# Design review: a minibinder for chemical-damaging agent resistance protein C

The starting design was a 66-residue helical minibinder that lay against its target, chemical-damaging agent resistance protein C, with its first and third helices. All structures and binding outcomes described here were predicted by computation, and none was measured in a laboratory.

Target sequence: MSINLSKGERINLSKEAPSLKNAGIGLGWDINVTDTGSAFDLDASIFMLGANGKIPNEKYFVFYNNSQSPDGSVKHEGDSRTGEGIGDDETIQVDLSKVDASVQEIVFVVTIHEAEQRKQNFGQVRNSFIRIYDNTTEKQIAKYELDEDASAETAIEFGKLYRKDGEWRFQAVGAGYKSGLQSFVDQYAA

Starting design: SRPALFMLLIRIMERQRKNEITREEAIRELDELFVESGDDTPEFVASMTAARDIVLEAFAKKEAAQ

The two are predicted to dock like this:
């Protein structure tokens, strides 16, 4: 039932999950501290992009300190505590019905805090994945397990939701970058 | 520039999370960047307004949780 995605693969959610309205995005990774001795701080964040490939304004960058998008569609669950500790996994809710009509893509990224100073990169991170599930039924729709050598990269675009012909699609991306969050800001907020 | 504003916003929010910056200091840093940029295009003004709102809302949330 769940689709295992390879890098770059796309699925049409209107076909694979026609009743999907409130999507869950699960992001996961395993941290190996034996190589450096320094703690790893990985942060998930979201860029909501208009037709020009840019965020309309800074409120369309969703993260722990701006955990809900202006249209109410995207919610970063990292600040929503349920009595469980904050581990390596983060979840995001996307109510597809609320996404503002001007927003064409929703991009999920993970960055390593202070990676250059701590000499950390994604080559030291194992078992990274992004999955999309129906938040109402908790049924997984698709999963992409990142398996690439990222020994030079400190930020990765894990995947994205996007509109095409009025229908939402999901793409496994796995694109890595050397300059952390700056890389995405230069691309999506310029 | 807009990327510079965005990165300043992120650094402000990291310090705010650590209780290393006050509301007044955070707004001052944003206002100084705005003045130094000399950029009064509608797009940049909208970005400054959004950044200011994010900062103020984060401090308001922290105060309400105390």
């Amino acid at each position: 039932m769940s689709i295992n995605l390879s890098k770059g693969e796309r699925i049409n959610l209107s076909k694979e999950a026609p009743s999907l309205k409130n999507a869950g995005i699960g992001l996961g990774w395993d941290i190996n501290v034996t190589d450096t001795g320094s703690a790893f701080d990985l942060d998930a964040s979201i860029f909501m992009l208009g037709a020009n490939g840019k965020i309309p304004n800074e409120k369309y960058f969703v993260f722990y300190n701006n955990s809900q998008s202006p249209d109410g569609s995207v919610k970063h669950e990292g600040d929503s505590r349920t009595g469980e500790g904050i581990g390596d996994d983060e979840t995001i809710q996307v109510d597809l019905s609320k996404v503002d009509a001007s927003v064409q893509e929703i991009v999920f990224v993970v960055t390593i805090h202070e990676a250059e100073q701590r000499k950390q990169n994604f080559g030291q991170v194992r078992n990274s994945f992004i999955r999309i599930y129906d938040n109402t039924t908790e049924k997984q729709i698709a999963k992409y397990e990142l398996d690439e050598d990222a020994s030079a990269e400190t930020a990765i675009e894990f995947g994205k939701l996007y509109r095409k012909d009025g229908e939402w699609r999901f793409q496994a991306v796995g694109a890595g970058y050397k300059s952390g969050l700056q890389s995405f800001v230069d691309q999506y907020a310029a | 520039s807009r990327p510079a504003l965005f990165m300043l916003l992120i650094r402000i929010m990291e310090r705010q999370r650590k209780n290393e910056i006050t509301r007044e200091e955070a707004i001052r840093e944003l206002d100084e960047l705005f003045v130094e940029s000399g950029d009064d295009t509608p797009e940049f003004v909208a970005s400054m307004t959004a950044a200011r709102d994010i900062v103020l809302e984060a401090f308001a949330k922290k105060e309400a949780a105390q």

Helix 1 supplied most of the interface. The binder's F6 sat among target residues F47, I55, E58, F61, V185 and A189, with the binder's R2, P3, M7, L9 and I10 covering the surrounding surface. Further along, M13, E14, Q16 and R17 met the target loops bearing F63, Y64, N65 and H113. From helix 3, the binder's S47, A50, D53 and I54 faced the target's N57, E58, K59 and N66.

## The first turns of helix 1

The bottom line on the first variant, R2W+P3F+A58Q, was far poorer predicted binding than the starting design. The binder's R2 had made a hydrogen bond to the backbone of target I55 and a salt bridge with target E58. P3 had rested on target A190, while A58, on helix 3, only grazed target N65. The variant could not be placed reliably on the target. Losing the arginine's polar contacts was a plausible cause, but no single swap could be blamed.

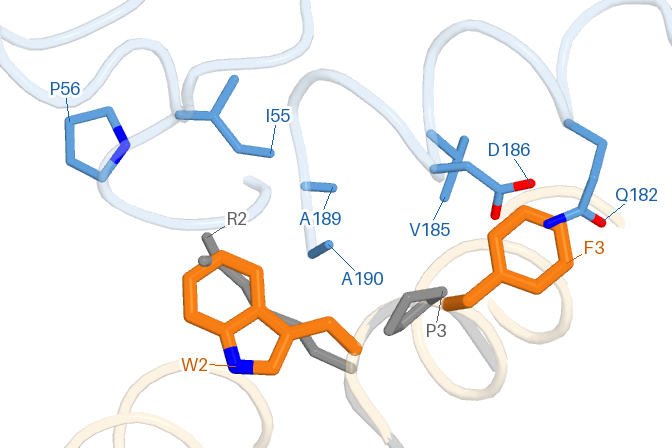
R2W+P3F near target I55, V185, A189 and A190, with the variant laid onto the earlier design's pose, old side chains in gray, new ones in orange and target residues in blue. These views use one predicted model apiece and draw its polar contacts as dashes; some don't hold up in repeat predictions, and the text doesn't count them.

Given R2E+F6G+R17T, modelled binding dropped steeply, and no dependable bound arrangement emerged. These helix 1 swaps put an acid where R2 had paired with the target's acidic E58, removed the F6 ring from its hydrophobic pocket, and shortened the side chain that had lain against target Y64. Glycine also tends to loosen a helix, so there were several possible explanations.

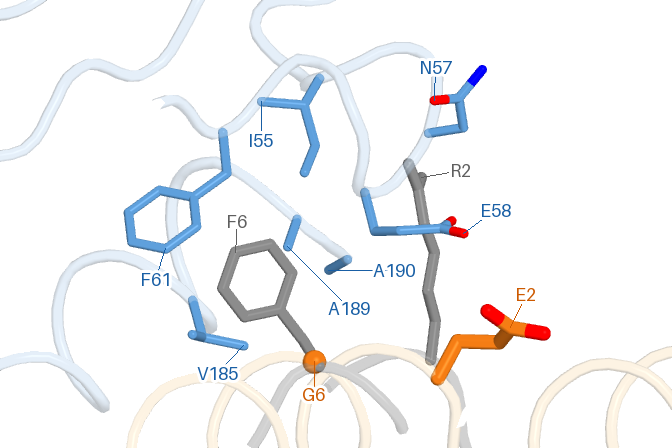
R2E+F6G beside target I55, E58, F61, V185 and A189.

With the starting design still the baseline, F6K alone greatly lowered predicted affinity. The phenylalanine had nestled against the target's F47, I55, F61 and their neighbours, whereas the lysine variant had no trustworthy placement. Burying a charge among mostly nonpolar groups is costly, and the result suggested that the ring served as an anchor.

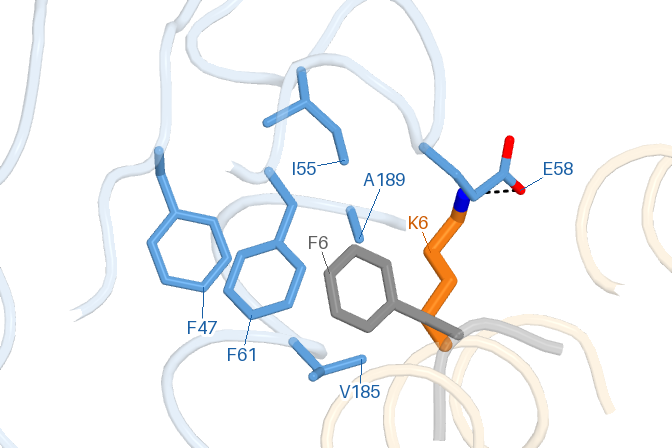
F6K among target F47, I55, E58, F61, V185 and A189.

## Both helices along the target's E58 to N66 stretch

I10F+R17F+I54E seemed to diminish predicted affinity relative to the start. On helix 1, I10 had touched target F61 and L181, and R17 target Y64. On helix 3, I54 had fitted against target E58, K59 and N66. A glutamate there might have been repelled by E58, but with the variant's position uncertain and the swaps made together, the cause stayed open.

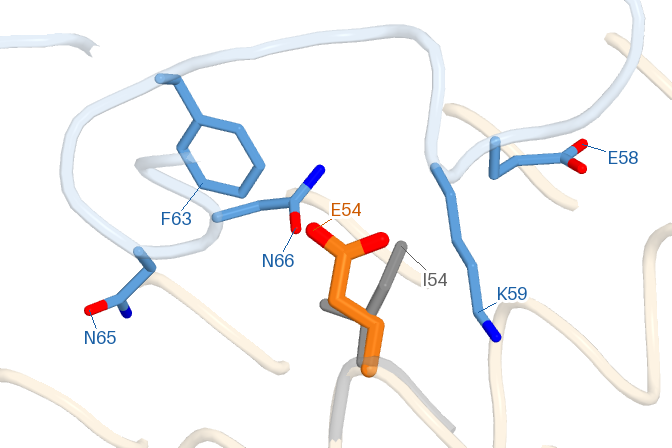
I54E near target E58, K59 and N66, with the variant laid onto the earlier design's pose.

For M13E, in the middle of helix 1, the verdict was poorer computed binding. Glutamate lay against target F63 and N65, as methionine had. Elsewhere, the binder's A58 gained contact with target N65, but its F6 lost target F47 and its A50 lost target N57. A charged group was probably a poor partner for the aromatic F63.

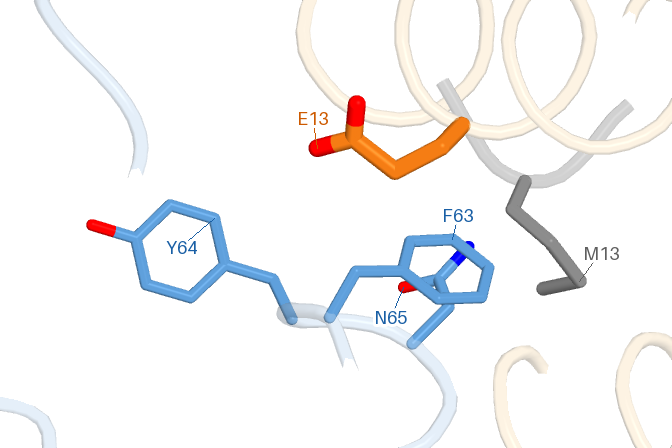
M13E beside target F63, Y64 and N65.

Predicted binding fell with D53G on helix 3. The aspartate had leaned on target K59 and formed a salt bridge with it, while glycine kept no lasting contact. The charge pair likely mattered, although glycine may also have made the helix less stable. The starting design remained the best so far.

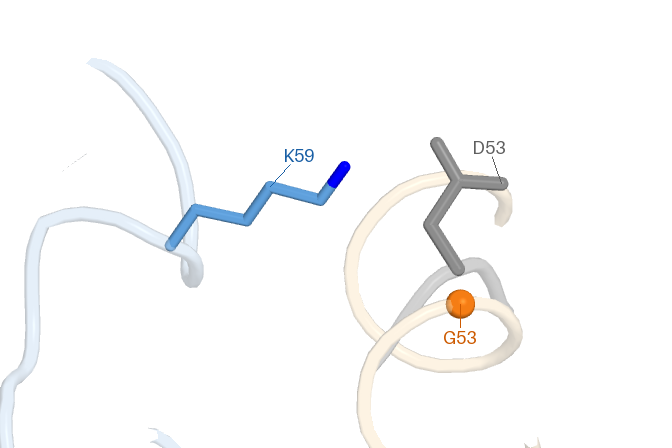
D53G opposite target K59.

Against that baseline, L9F raised modelled affinity by a large margin. Leucine at this helix 1 position had reached only target E58, and phenylalanine kept that contact while extending to target F63. The added aromatic packing apparently outweighed the loss of the salt bridge between the binder's R2 and target E58. This variant became the best design so far, and L9F was carried forward.

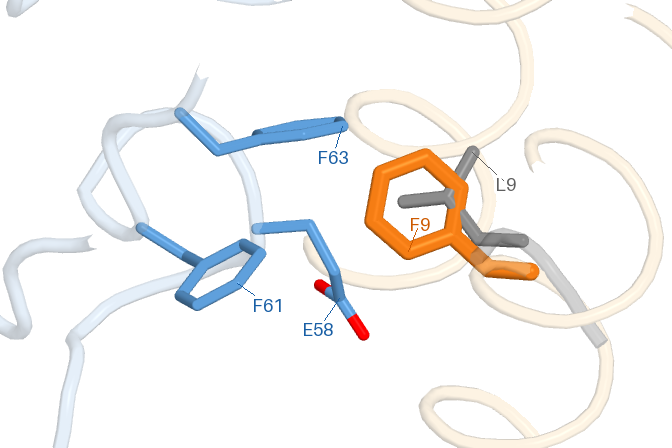
L9F with target E58, F61 and F63.

## Helix 1 and the target's loops

E14L appeared to diminish predicted affinity sharply compared with the L9F design. Both side chains lay against target H113, but with leucine present, the binder's R17 lost a salt bridge to target D43. The glutamate, about one helical turn from R17, may have held that arginine in position, which a nonpolar side chain could not do through charge.

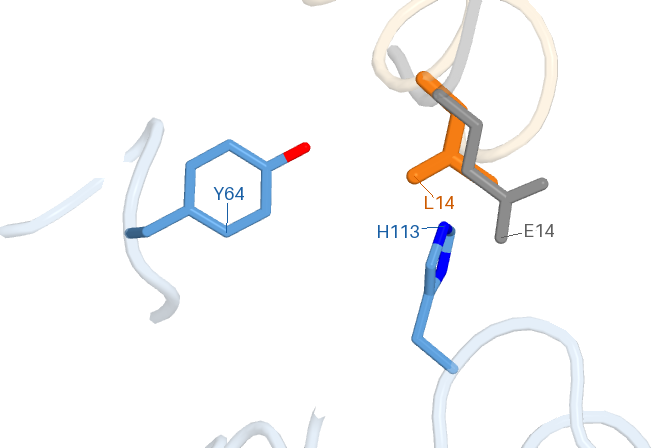
E14L next to target Y64 and H113.

The upshot of M13W was far weaker expected binding. Methionine had fitted against target F63 and N65, whereas no reliable complex was obtained with tryptophan. Its large, rigid rings probably needed more room than there was between helix 1 and this part of the target.

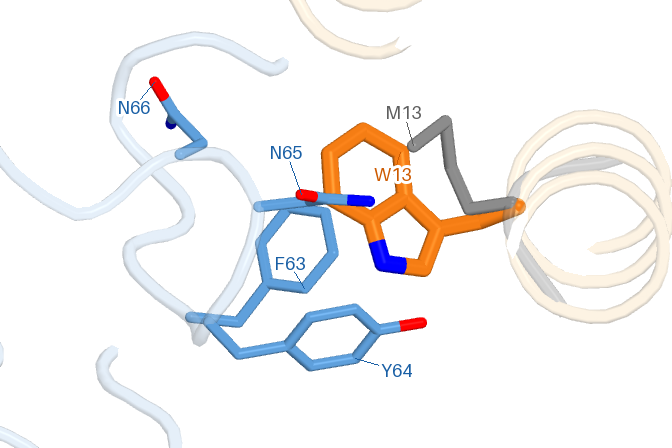
M13W near target F63, Y64, N65 and N66, with the variant laid onto the earlier design's pose.

With Q16M, computed binding stayed about level. The binder's glutamine had formed a hydrogen bond with target N65, which methionine merely brushed. That bond seemed to contribute little, as is common where water can serve as an alternative partner. The swap was not kept.

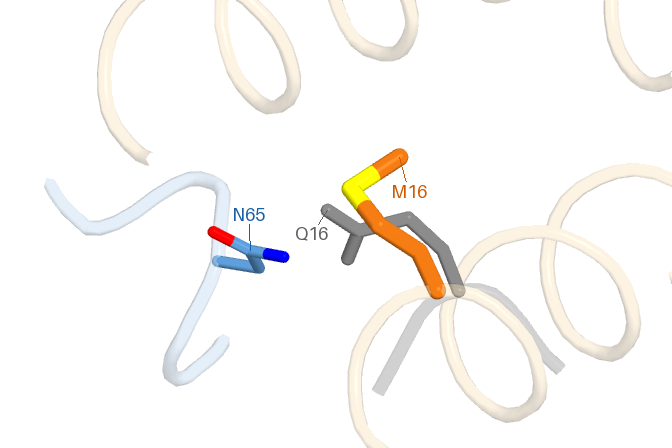
Q16M beside target N65.

Relative to the best design so far, M13S raised predicted affinity. Serine touched target F63 and Y64, where methionine had touched F63 and N65. The binder's I10 also gained contact with target F63, and its I54 with target N65. A small, uncharged side chain plausibly let both helices settle more snugly against the target. M13S was carried forward alongside L9F.

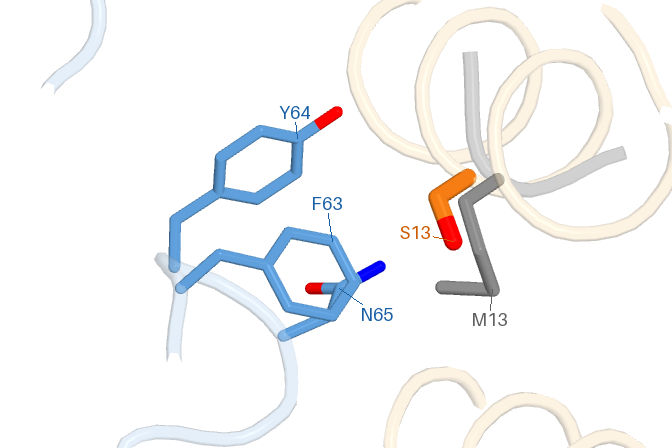
M13S with target F63, Y64 and N65.

L5V, early in helix 1, seemed to reduce modelled affinity. Leucine and valine each only skimmed target E58. The binder's S13 gained packing and a hydrogen bond with target N65, while its I54 lost touch with that residue. These contacts did not clearly explain the decline, though valine's weaker tendency to form helices may have played a part. L5 was retained.

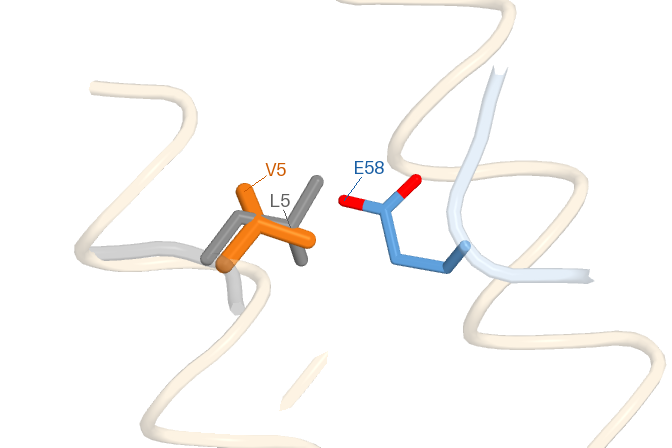
L5V near target E58.

## The rim and centre of the interface

The net result of L33F+A46S+M48Y was improved predicted binding. On helix 3, alanine 46 had hardly reached target N57, and serine formed a hydrogen bond with it. The binder's positions 33, on helix 2, and 48, on helix 3, had no persistent target contact before or after. Elsewhere, its R2 gained a hydrogen bond to the backbone of target A190, and its I10 lost target F63.

The serine's bond offered the most direct explanation, but the aromatic swaps could have acted through the binder's own fold, and none was tested alone. All three went into the new best design so far.

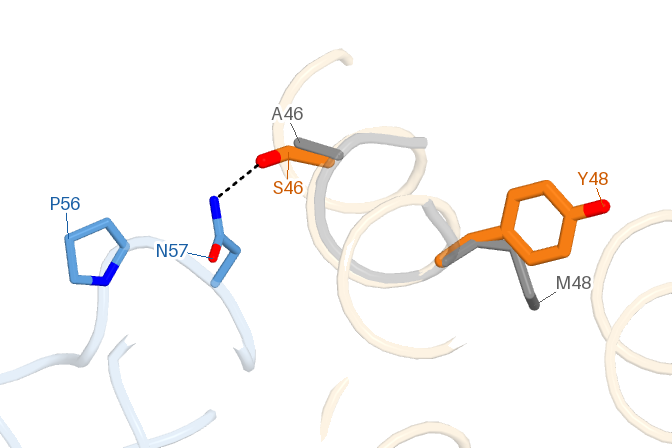
A46S+M48Y with target P56 and N57.

Modelled binding held roughly steady given P3S+E14D+I54L. The binder's position 3 exchanged its packing on target A190 for glancing contacts there and nearby, and R2 lost its bond to that residue's backbone. E14 had rested on target H113, whereas D14 made a backbone hydrogen bond with target Y64 and came close to the like-charged target E114. L54 kept target E58, K59 and N66 but gave up N65. These effects may have been small or may have cancelled, and the swaps were not adopted.

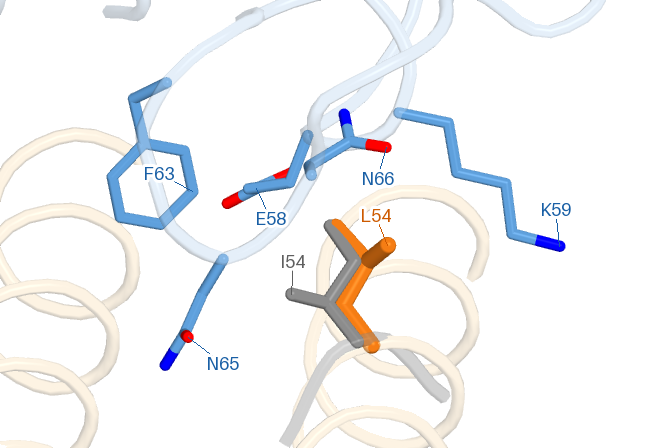
I54L among target E58, K59, N65 and N66.

Compared with the best design so far, I10W kept predicted affinity near baseline. Tryptophan preserved the isoleucine's contacts with target F61 and L181 and added F63 and Y64. The binder's S13 also gained a backbone hydrogen bond with target Y64, and its E14 a hydrogen bond to target H113. This helix 1 site evidently had room for a large ring, but the contacts did not explain why filling it brought no benefit. I10 stayed.

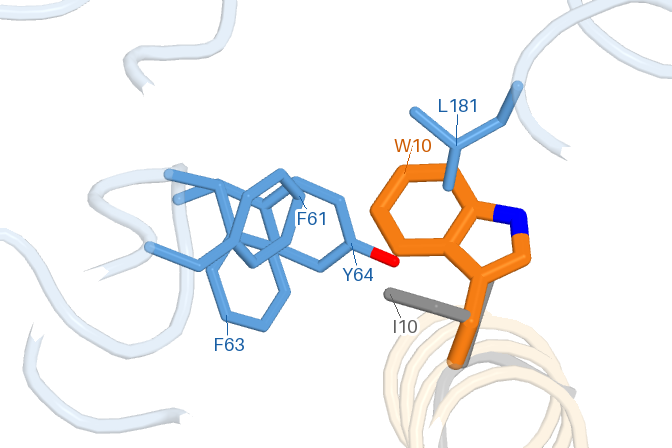
I10W against target F61, F63, Y64 and L181.

S13N+Q16E+S46N seemed to leave computed affinity intact. The binder's N13 still touched target F63 and replaced serine's packing on target Y64 with a backbone hydrogen bond, while also bonding to target N65. E16 maintained glutamine's hydrogen bond to N65. On helix 3, N46 rested on target N57 without the bond that serine had made. A gain on one helix may have offset a loss on the other, and the variant was set aside.

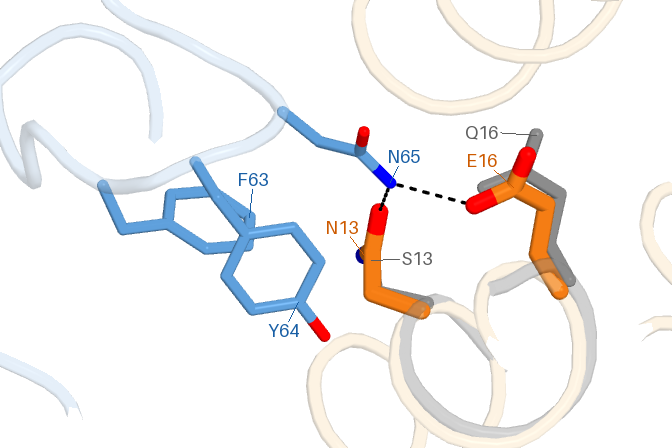
S13N+Q16E beside target F63, Y64 and N65.

The bottom line on S13Y was poorer predicted binding. Tyrosine kept the serine's contacts with target F63 and Y64 and also reached N65. However, the binder's R17 lost target Y64, and its I54 and A58 both lost target N65. The ring probably propped its neighbours away from the loop, consistent with the earlier tryptophan result. S13 was retained.

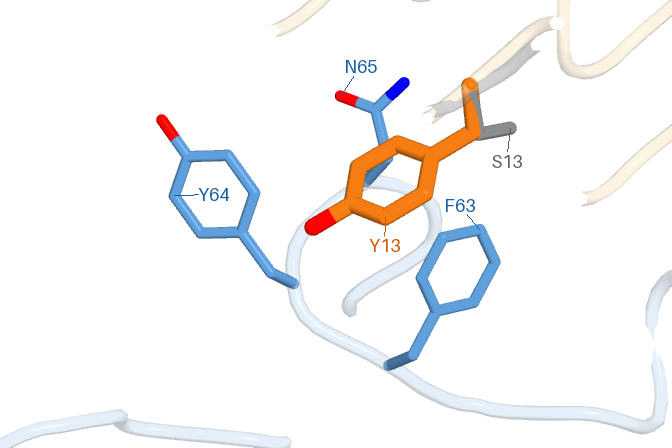
S13Y with target F63, Y64 and N65.

Given A51Y on helix 3, expected binding dropped a long way. Neither alanine nor tyrosine made more than slight contact with target E58, but the binder shifted on the target. Its R2 lost the backbone hydrogen bonds to target I55 and A190, along with its packing on A190. R2 regained the salt bridge with target E58, and the binder's M7 and I10 picked up target L181 and F63 respectively, yet these did not compensate. The bulky ring likely could not be accommodated in the previous arrangement, and A51 was kept.

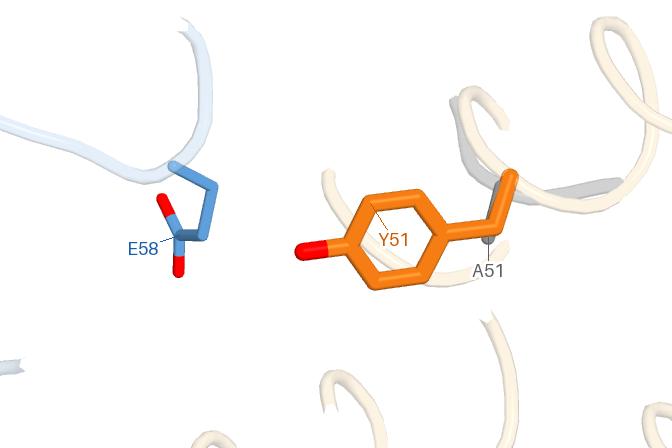
A51Y near target E58, with the old binder laid onto the new pose.

## The interface as a whole

The best design overall carried L9F+M13S+L33F+A46S+M48Y. It was predicted to bind far better than the starting design, and its interface was modelled with confidence.

Final design: SRPALFMLFIRISERQRKNEITREEAIRELDEFFVESGDDTPEFVSSYTAARDIVLEAFAKKEAAQ

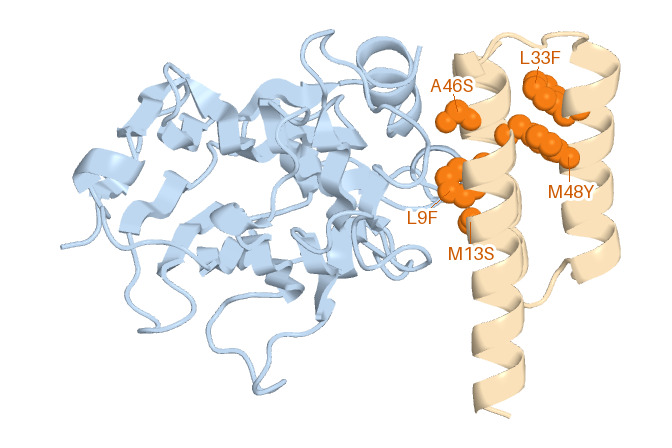
The whole final complex, with the target in pale blue, the binder in pale orange and the side chains that differ from the start as orange spheres.

The predictions favored a binder with an aromatic centre on helix 1: F6 in the pocket lined by target I55, F61, V185 and A189, and F9 reaching target F63. The nonpolar M7 and I10 extended this surface, with tryptophan tolerated at position 10. Binder position 13 did best with a small, uncharged side chain such as serine, and asparagine was acceptable in a combined variant.

Around that centre, the predictions favored acids at binder positions 14 and 53, the first possibly supporting R17's salt bridge to target D43 and the second pairing with target K59. The final model also had the binder's R2 bonded to the target backbone, K18 paired with target E114 and S46 bonded to target N57, though their separate contributions were not established. The evidence for S46 applied only together with F33 and Y48. Position 16 was permissive.

The binder swaps to avoid, on these predictions, were lysine at 6, glutamate or a large ring at 13, leucine at 14, valine at 5, glycine at 53 and a bulky residue such as tyrosine at 51. Added bulk paid off at position 9, while positions 13 and 51 were best kept small.